Scientist: The target is a Roadblock/LAMTOR2 domain-containing protein from Archaea, and its sequence, possibly one domain of a longer protein, reads: MADIAAIESILHEIEKDEGVQDAVLVSRSGMHIAGTVPKGAHSETFVAMFAILLGAAETATSELKERLESVVINLENSRVVIINDGPKALFVLHTPRDADVRTLKGSIEKYAARIEEYL
The binder is an 88-residue minibinder, and the parent sequence to begin with is: SEFEFELADFKSVTIELDDSNLILELELDRTYTDEDGNRVFAFLIVDKETGEIFFYLYIYVKDDKITIYLYDADGELLAEREVPLKKQ

Predicted structure:
């Protein structure tokens, strides 16, 4: 059974310490697990759309016989970075436009290991 | 914080691979409404550096349903996925 409160605490650490505006954890089937969905987005549509984009990316990279690392979405004034958390979940990270994705991906690994403990 | 998010508002979407220098990018080709009322987002998935087309990606949106179709460069269907966003 997932420990949502523990996961929420870890997501808040990501927001505080890594310069992430909103950190959300979603299942690979598109279901919201934890974290605050930003205002102005329907939570089910938001998470399903990102899961679909990641699923399409996974299918495409599998056809190339490669392994997906991340999906980066650049918006007008911000960025959304989707990073694999593990076999059950994905991070969806809303960041400033100038966030360094490579640095963020490196730092997120320790949070992923901790989150998997509570899934 | 607040943000508003729709597929048509994406400035770029990149896909990064583990252990590879290949970076793929979704290039929006066109949007339209089909005969059944779906909003359709037609993307190319290309090598970001060279522009070589690897896949075609179609995302259909109607009501609370999203359906995707992924095709290889030769036009062969590789994947079809439907996500029910709400339970009736």
């Amino acid at each position: 059974m997932a420990d949502i409160a523990a996961i929420e605490s870890i997501l808040h650490e990501i927001e505080k310490d890594e310069g992430v505006q909103d950190a959300v954890l979603v299942s690979r089937s598109g279901m919201h697990i934890a974290g605050t969905v930003p205002k102005g987005a329907h939570s089910e549509t938001f998470v399903a759309m990102f899961a679909i984009l990641l699923g399409a990316a996974e299918t495409a990279t599998s056809e190339l016989k490669e392994r997906l690392e991340s999906v980066v979405i650049n918006l007008e004034n911000s960025r959304v970075v989707i990073i694999n958390d593990g076999p059950k979940a994905l991070f969806v990270l809303h960041t400033p436009r100038d966030a360094d994705v490579r640095t963020l991906k490196g730092s997120i690994e320790k949070y992923a290991a901790r989150i998997e403990e509570y899934l | 914080s607040e943000f508003e998010f729709e597929l048509a508002d994406f400035k770029s979407v990149t896909i990064e691979l583990d252990d590879s220098n290949l970076i793929l990018e979704l290039e929006l080709d066109r949007t339209y409404t089909d005969e059944d009322g779906n909003r359709v987002f037609a993307f190319l998935i290309v090598d970001k550096e060279t522009g070589e087309i690897f896949f075609y990606l179609y995302i259909y949106v109607k009501d609370d349903k999203i359906t995707i179709y992924l095709y290889d460069a030769d036009g062969e269907l590789l994947a079809e996925r439907e996500v029910p966003l709400k339970k009736q």
Every structure and every outcome we discuss is a computer prediction; nothing here has been measured in an assay. The first mutant is Phe3→Glu, in the binder's N-terminal loop, where Phe3 has no lasting contact with the target. Does it gain or lose affinity compared with the parent sequence?

Colleague: Neither; predicted affinity is conserved. Glu3 finds no lasting contact either. The likely reason is that a side chain the target hardly feels can change from greasy to charged at little cost. The parent sequence keeps Phe3.

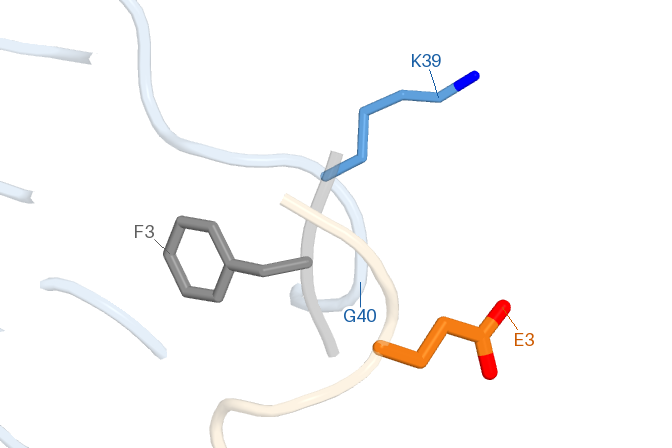
Close-up of Phe3→Glu, with the old side chain in gray, the new one in orange and the target's Lys39 and Gly40 in blue, the old binder being laid onto the new pose. Throughout, dashed lines are the polar contacts of just the one model drawn; the text counts only contacts that most of the models share.

Scientist: Next is Leu17→Glu, on the binder's first strand. Leu17 lies against the target's Thr61, on a helix, and Glu66, in a loop. Does the substitution weaken the interaction?

Colleague: Yes, the interaction is predicted to weaken, so Leu17 stays. Glu17 still touches Thr61 and Glu66, but it puts a charged group where a hydrophobic one was, and that is probably the cost.

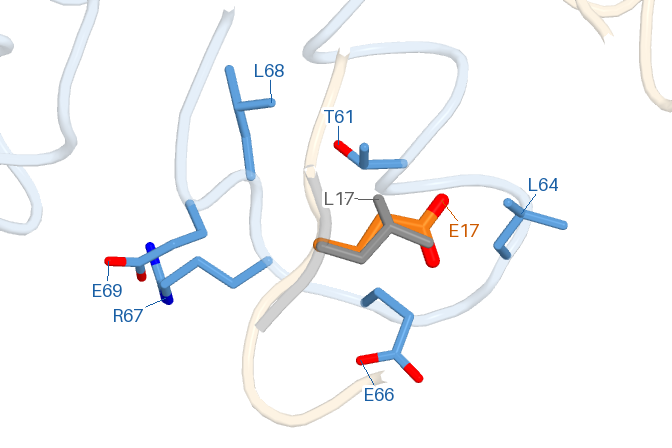
Close-up of Leu17→Glu with the target's Thr61, Leu64, Glu66, Arg67, Leu68 and Glu69.

Scientist: Now Leu26→Trp, on strand 2. Leu26 only grazes the target's Leu53, on a helix. Is the larger side chain expected to increase affinity?

Colleague: No; a decrease is expected, and the parent sequence is unchanged. Trp26 actually gains contact, reaching both Leu53 and Ala56 of the target. The contacts therefore don't explain the loss.

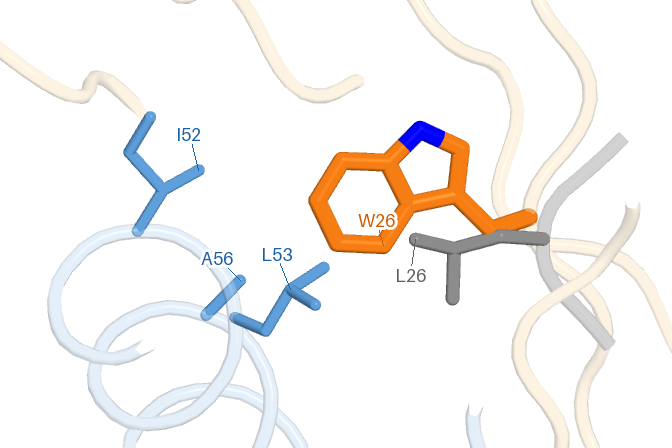
Close-up of Leu26→Trp with the target's Ile52, Leu53 and Ala56.

Scientist: Ala79→Phe is on strand 6. Ala79 has just a marginal contact with the target's Thr59. Does this mutant bind more tightly than the parent sequence?

Colleague: Yes, more tightly, according to the prediction. Phe79 covers the target's Gly55, Ala56 and Thr59, all on one helix. A large aromatic side chain probably buries hydrophobic surface that alanine leaves open. Phe79 is carried forward into the parent sequence.

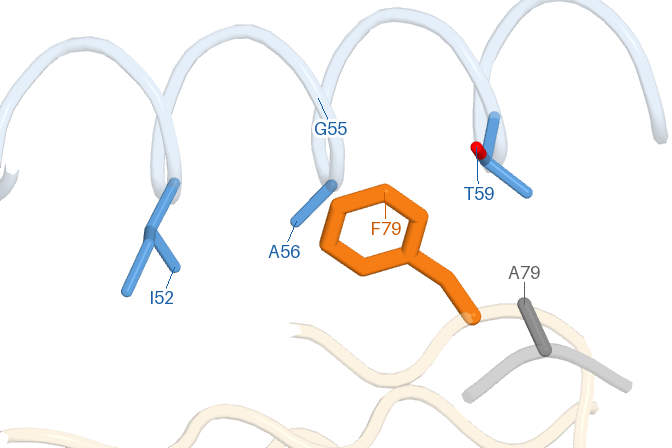
Close-up of Ala79→Phe with the target's Ile52, Gly55, Ala56 and Thr59.

Scientist: With Phe79 in place, the next mutant is a pair, Thr14→Lys/Leu85→Val. Thr14, on strand 1, shares backbone hydrogen bonds with the target's Val72, and Leu85, in the C-terminal loop, touches the target's Thr45. Is predicted binding better afterwards, or not?

Colleague: Not better; it's predicted to be unchanged, and neither substitution is kept. Lys14 preserves the backbone pairing with Val72, and Val85 still touches Thr45. Backbone hydrogen bonds don't depend on the side chain's chemistry, which may be why lysine is accepted, though the two changes are only seen together.

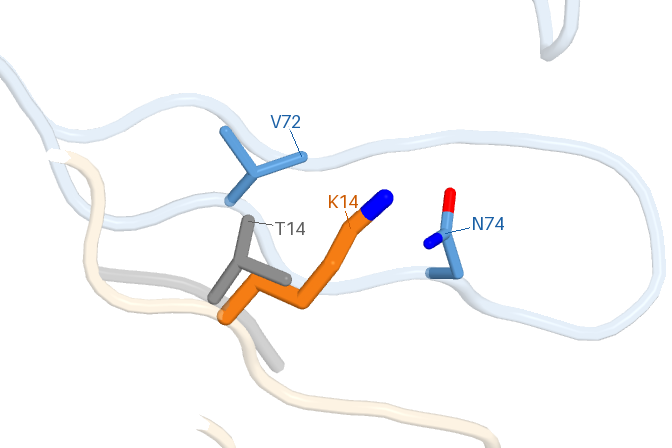
Close-up of Thr14→Lys with the target's Val72 and Asn74.

Scientist: Leu24→Asn is on strand 2. Leu24 makes only slight contact with the target's Leu64. Relative to the parent sequence, is this a tighter or a looser binder?

Colleague: Looser, and by a large margin in the prediction, so Leu24 stays. The model doesn't place Asn24 reliably, so its contacts can't be read. Swapping a hydrophobic side chain for a polar one is a plausible cause, but no more than that.

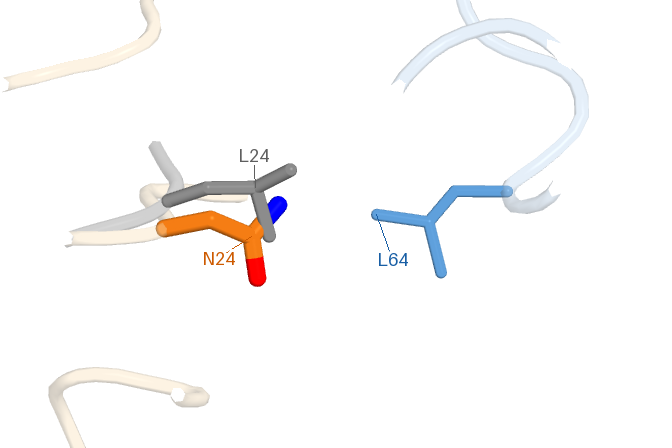
Close-up of Leu24→Asn with the target's Leu64.

Scientist: Leu70→Ser is on strand 5. Leu70 rests on the target's Thr59 and Ala60, in the same helix that Phe79 covers. Does this mutant gain or lose affinity?

Colleague: It loses affinity, with a large predicted drop, and Leu70 is retained. Ser70 has no lasting contact with the target, and the binder's whole pose shifts. Serine is probably too small and too polar to replace leucine's hydrophobic contact.

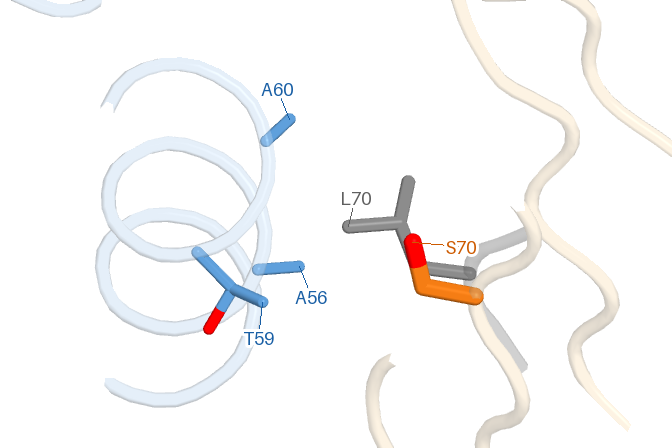
Close-up of Leu70→Ser with the target's Ala56, Thr59 and Ala60.

Scientist: Phe55→Glu is on strand 4. Phe55 sits against the target's Ala60, Glu63 and Leu64. Does the substitution weaken the interaction?

Colleague: Yes, the predicted weakening is large, and Phe55 stays. Glu55 gives up those contacts and is left close to the target's Glu63, which carries the same charge. Losing the aromatic bulk is probably costly, and the repulsion may add to it.

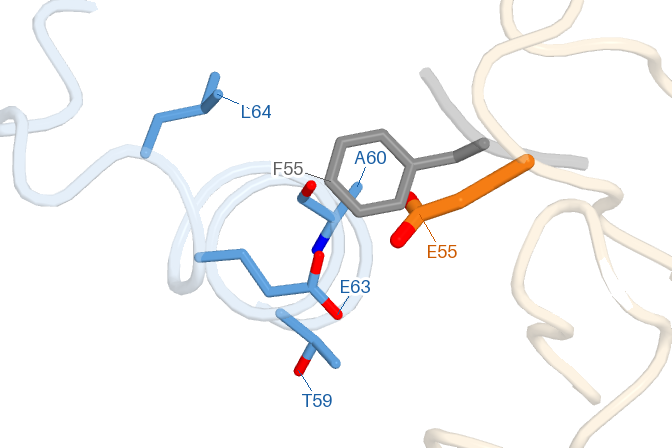
Close-up of Phe55→Glu with the target's Thr59, Ala60, Glu63 and Leu64.

Scientist: Leu78→Tyr, on strand 6, also faces Glu63, which Leu78 already touches. Is an increase in affinity expected?

Colleague: No; a large decrease is expected, and Leu78 stays. Yet Tyr78 keeps the contact with Glu63 and adds a hydrogen bond to it. The local contacts don't account for the result. It's a useful warning that an extra hydrogen bond doesn't guarantee a better predicted binder.

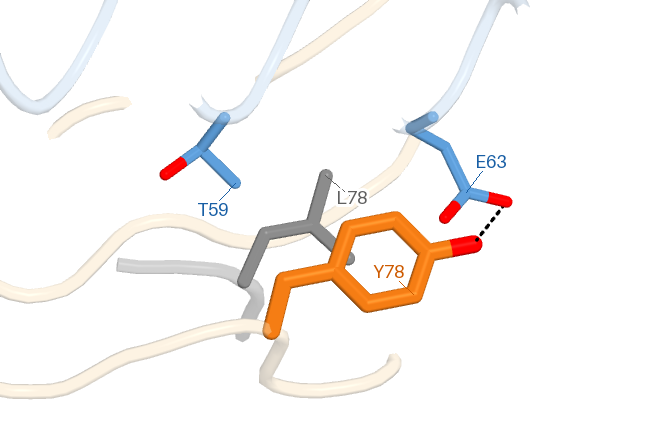
Close-up of Leu78→Tyr with the target's Thr59 and Glu63.

Scientist: Ile66→Met is on strand 5, where Ile66 lightly meets the target's Met49 and Ile52. Does the mutant bind more tightly than the parent sequence?

Colleague: No, just as tightly, as far as the prediction can tell, and Ile66 is kept. Met66 lies against Met49. One hydrophobic side chain replaces another of similar size, which probably explains the small effect.

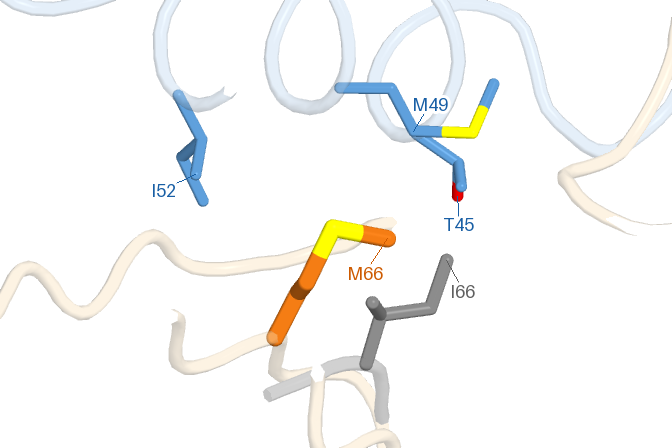
Close-up of Ile66→Met with the target's Thr45, Met49 and Ile52.

Scientist: Ile15→Arg is on strand 1. Ile15 touches the target's Ala57, on a helix. Is predicted binding better with arginine, or not?

Colleague: Not. It's predicted to be much worse, so Ile15 remains. Arg15 isn't placed reliably, so there are no new contacts to interpret. A long, charged side chain is likely to be a poor match for a small, nonpolar alanine.

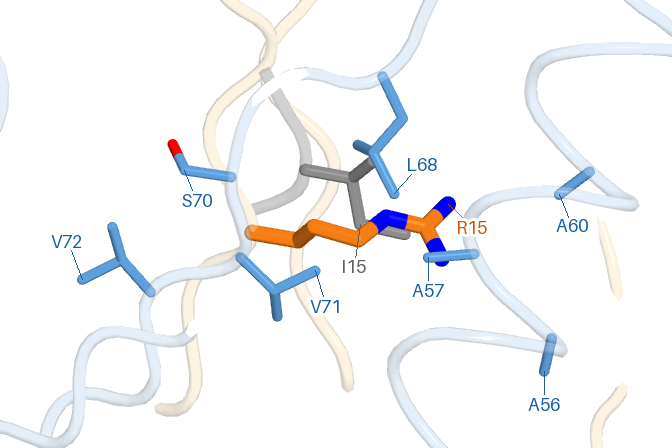
Close-up of Ile15→Arg with the target's Ala56, Ala57, Ala60, Leu68, Ser70, Val71 and Val72.

Scientist: Val83→Ile is on strand 6. Val83 touches the target's Ala48 and Ile52, on a helix. Is the mutant a tighter or a looser binder?

Colleague: Tighter, by prediction. Ile83 meets the same two residues, and elsewhere the backbone of the binder's Lys86 gains a hydrogen bond to the target's Glu44. The extra carbon may simply fill a hydrophobic spot a little better. Ile83 joins Phe79 in the parent sequence.

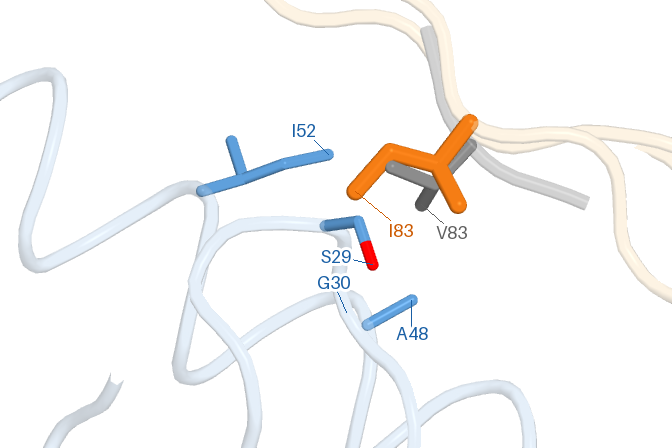
Close-up of Val83→Ile with the target's Ser29, Gly30, Ala48 and Ile52, the old binder being laid onto the new pose.

Scientist: Back to strand 4 with Phe55→Val. Phe55 still touches the target's Ala60, Glu63 and Leu64, and valine adds no charge. Does this mutant gain or lose affinity?

Colleague: It loses affinity, and the predicted loss is again large, so Phe55 stays. Val55 reaches only Ala60. The shorter side chain probably leaves the area around Glu63 and Leu64 uncovered, so losing the aromatic ring looks harmful even without a charge.

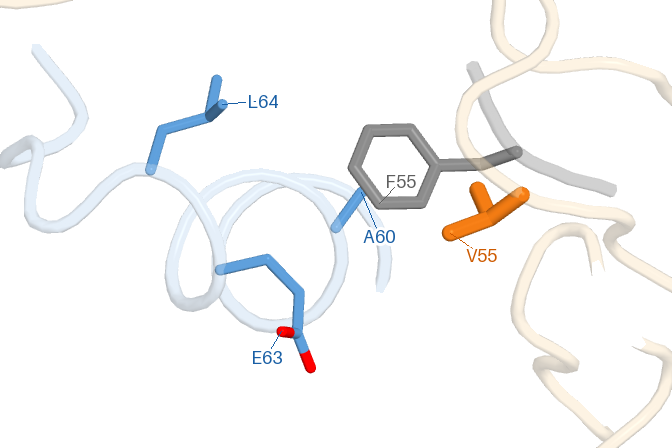
Close-up of Phe55→Val with the target's Ala60, Glu63 and Leu64.

Scientist: Another pair: Phe5→Met/Phe55→Leu. Phe5, in the N-terminal loop, touches the target's Phe46, Phe50, Leu75 and Val80, while Phe55 has the contacts just described. Do these substitutions weaken the interaction?

Colleague: Yes, by a wide margin in the prediction, and both phenylalanines are kept. Met5 retains only Phe50, and Leu55 only Ala60. Lost aromatic surface is the likely theme, but the pair can't show how much each position contributes.

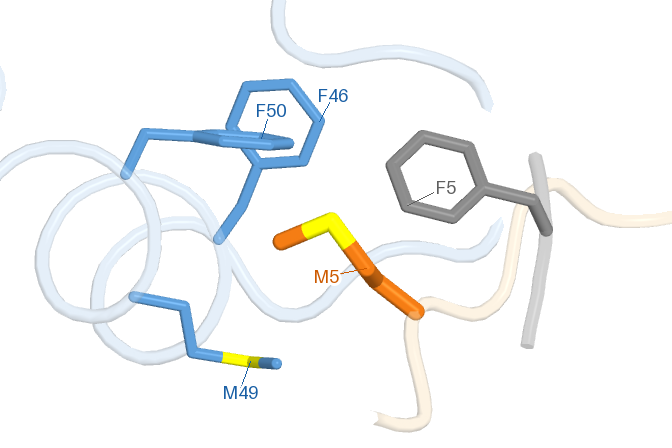
Close-up of Phe5→Met with the target's Phe46, Met49 and Phe50, the old binder being laid onto the new pose.

Scientist: Then Ser20→Gly/Leu26→Ile. Ser20, in a loop, skims the target's Glu66 and Arg102, and Leu26 skims Leu53. Is an increase in affinity expected?

Colleague: No; a large decrease is expected, and neither change is carried forward. Gly20 and Ile26 both lack lasting contact with the target. The contacts lost at these positions were slight to begin with, so they hardly explain such a drop, and the two changes can't be separated.

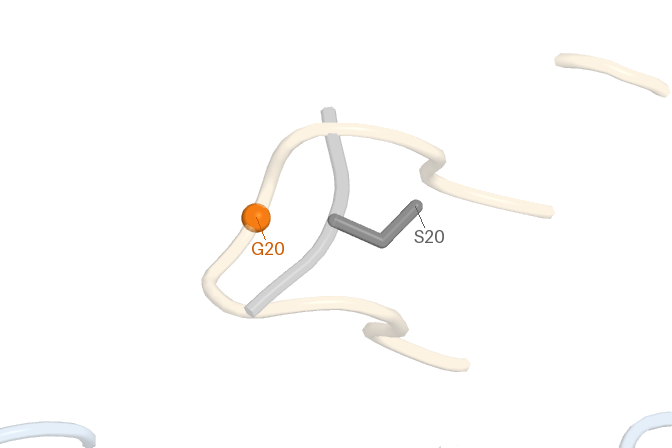
Close-up of Ser20→Gly, with no target residue near enough to be drawn and the old binder laid onto the new pose.

Scientist: Glu16→Ile/Arg81→Gln next. On strand 1, Glu16 shares backbone hydrogen bonds with the target's Glu69 and Ser70, touches Val72, and has its negative charge near that of Glu69. On strand 6, Arg81's side chain hydrogen-bonds to the backbone of the target's Arg28. Does this mutant bind more tightly?

Colleague: Yes, more tightly, the prediction says. Ile16 keeps the backbone pairing and lies against Glu69 and Val72; Gln81 keeps the hydrogen bond to Arg28's backbone and also touches Ile52. Removing the like charge beside Glu69 may help, but the pair doesn't reveal which substitution matters. Both enter the parent sequence.

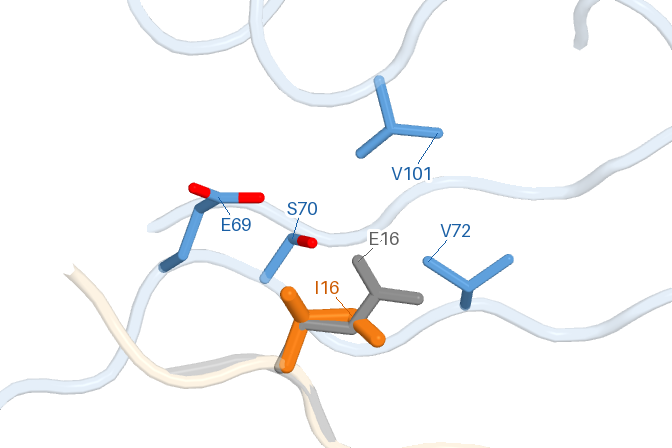
Close-up of Glu16→Ile with the target's Glu69, Ser70, Val72 and Val101.

Scientist: And Leu17→Lys/Leu70→His? Leu17 touches the target's Thr61 and Glu66, and Leu70 touches Thr59 and Ala60. Is predicted binding better, or not?

Colleague: Not. It's predicted to be much worse, so both leucines stay. Neither new side chain is placed reliably. Trading two hydrophobic side chains for more polar ones probably hurts, though their shares can't be divided.

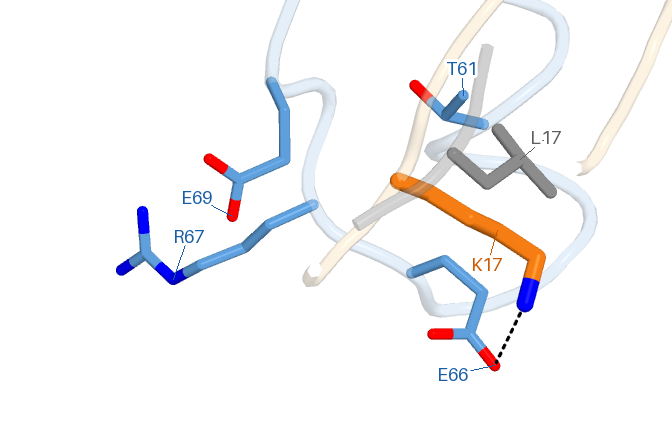
Close-up of Leu17→Lys with the target's Thr61, Glu66, Arg67 and Glu69.

Scientist: So which design is the overall best?

Colleague: The current parent sequence, carrying Ile16, Phe79, Gln81 and Ile83. It's predicted to bind far better than the starting design: SEFEFELADFKSVTIILDDSNLILELELDRTYTDEDGNRVFAFLIVDKETGEIFFYLYIYVKDDKITIYLYDADGELLFEQEIPLKKQ

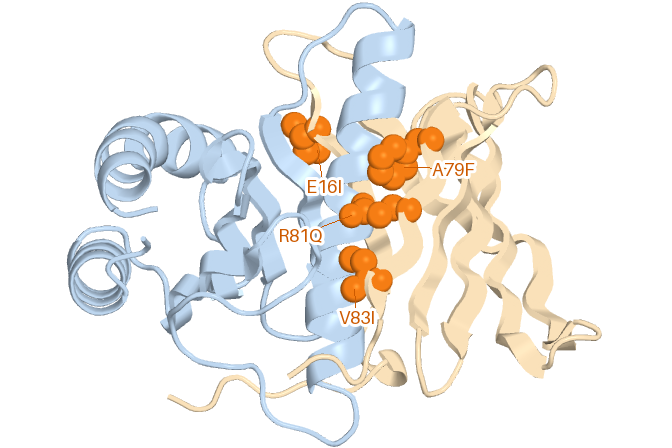
The whole final complex, with the target in pale blue, the binder in pale orange and the side chains that differ from the start as orange spheres.

Scientist: What does this target want from a binder?

Colleague: The predictions favor two things together. First, a binder strand that pairs with the target's edge strand: residues 11, 12, 14 and 16 share backbone hydrogen bonds with the target's Asn74, Val72, Glu69 and Ser70. Side chains there seem freer to vary, since Lys14 is tolerated in a pair and Ile16 is part of an improved one.

Second, a hydrophobic face against the target's helices. Position 55 needs phenylalanine: glutamate and valine each fail alone, and leucine fails alongside Phe5→Met. Position 70 wants leucine, and position 15 a nonpolar side chain such as isoleucine. Position 17 favors leucine over glutamate, and lysine does no better in its pair. Position 79 rewards a large aromatic, position 83 prefers isoleucine to valine, and position 66 accepts isoleucine or methionine.

Scientist: And what should be avoided?

Colleague: Polar or charged replacements in that hydrophobic face, and acids facing the target's Glu63, Glu66 or Glu69. Added size or hydrogen bonds aren't safe bets either: Trp26 and Tyr78 both gain contacts, yet both are predicted to bind less well.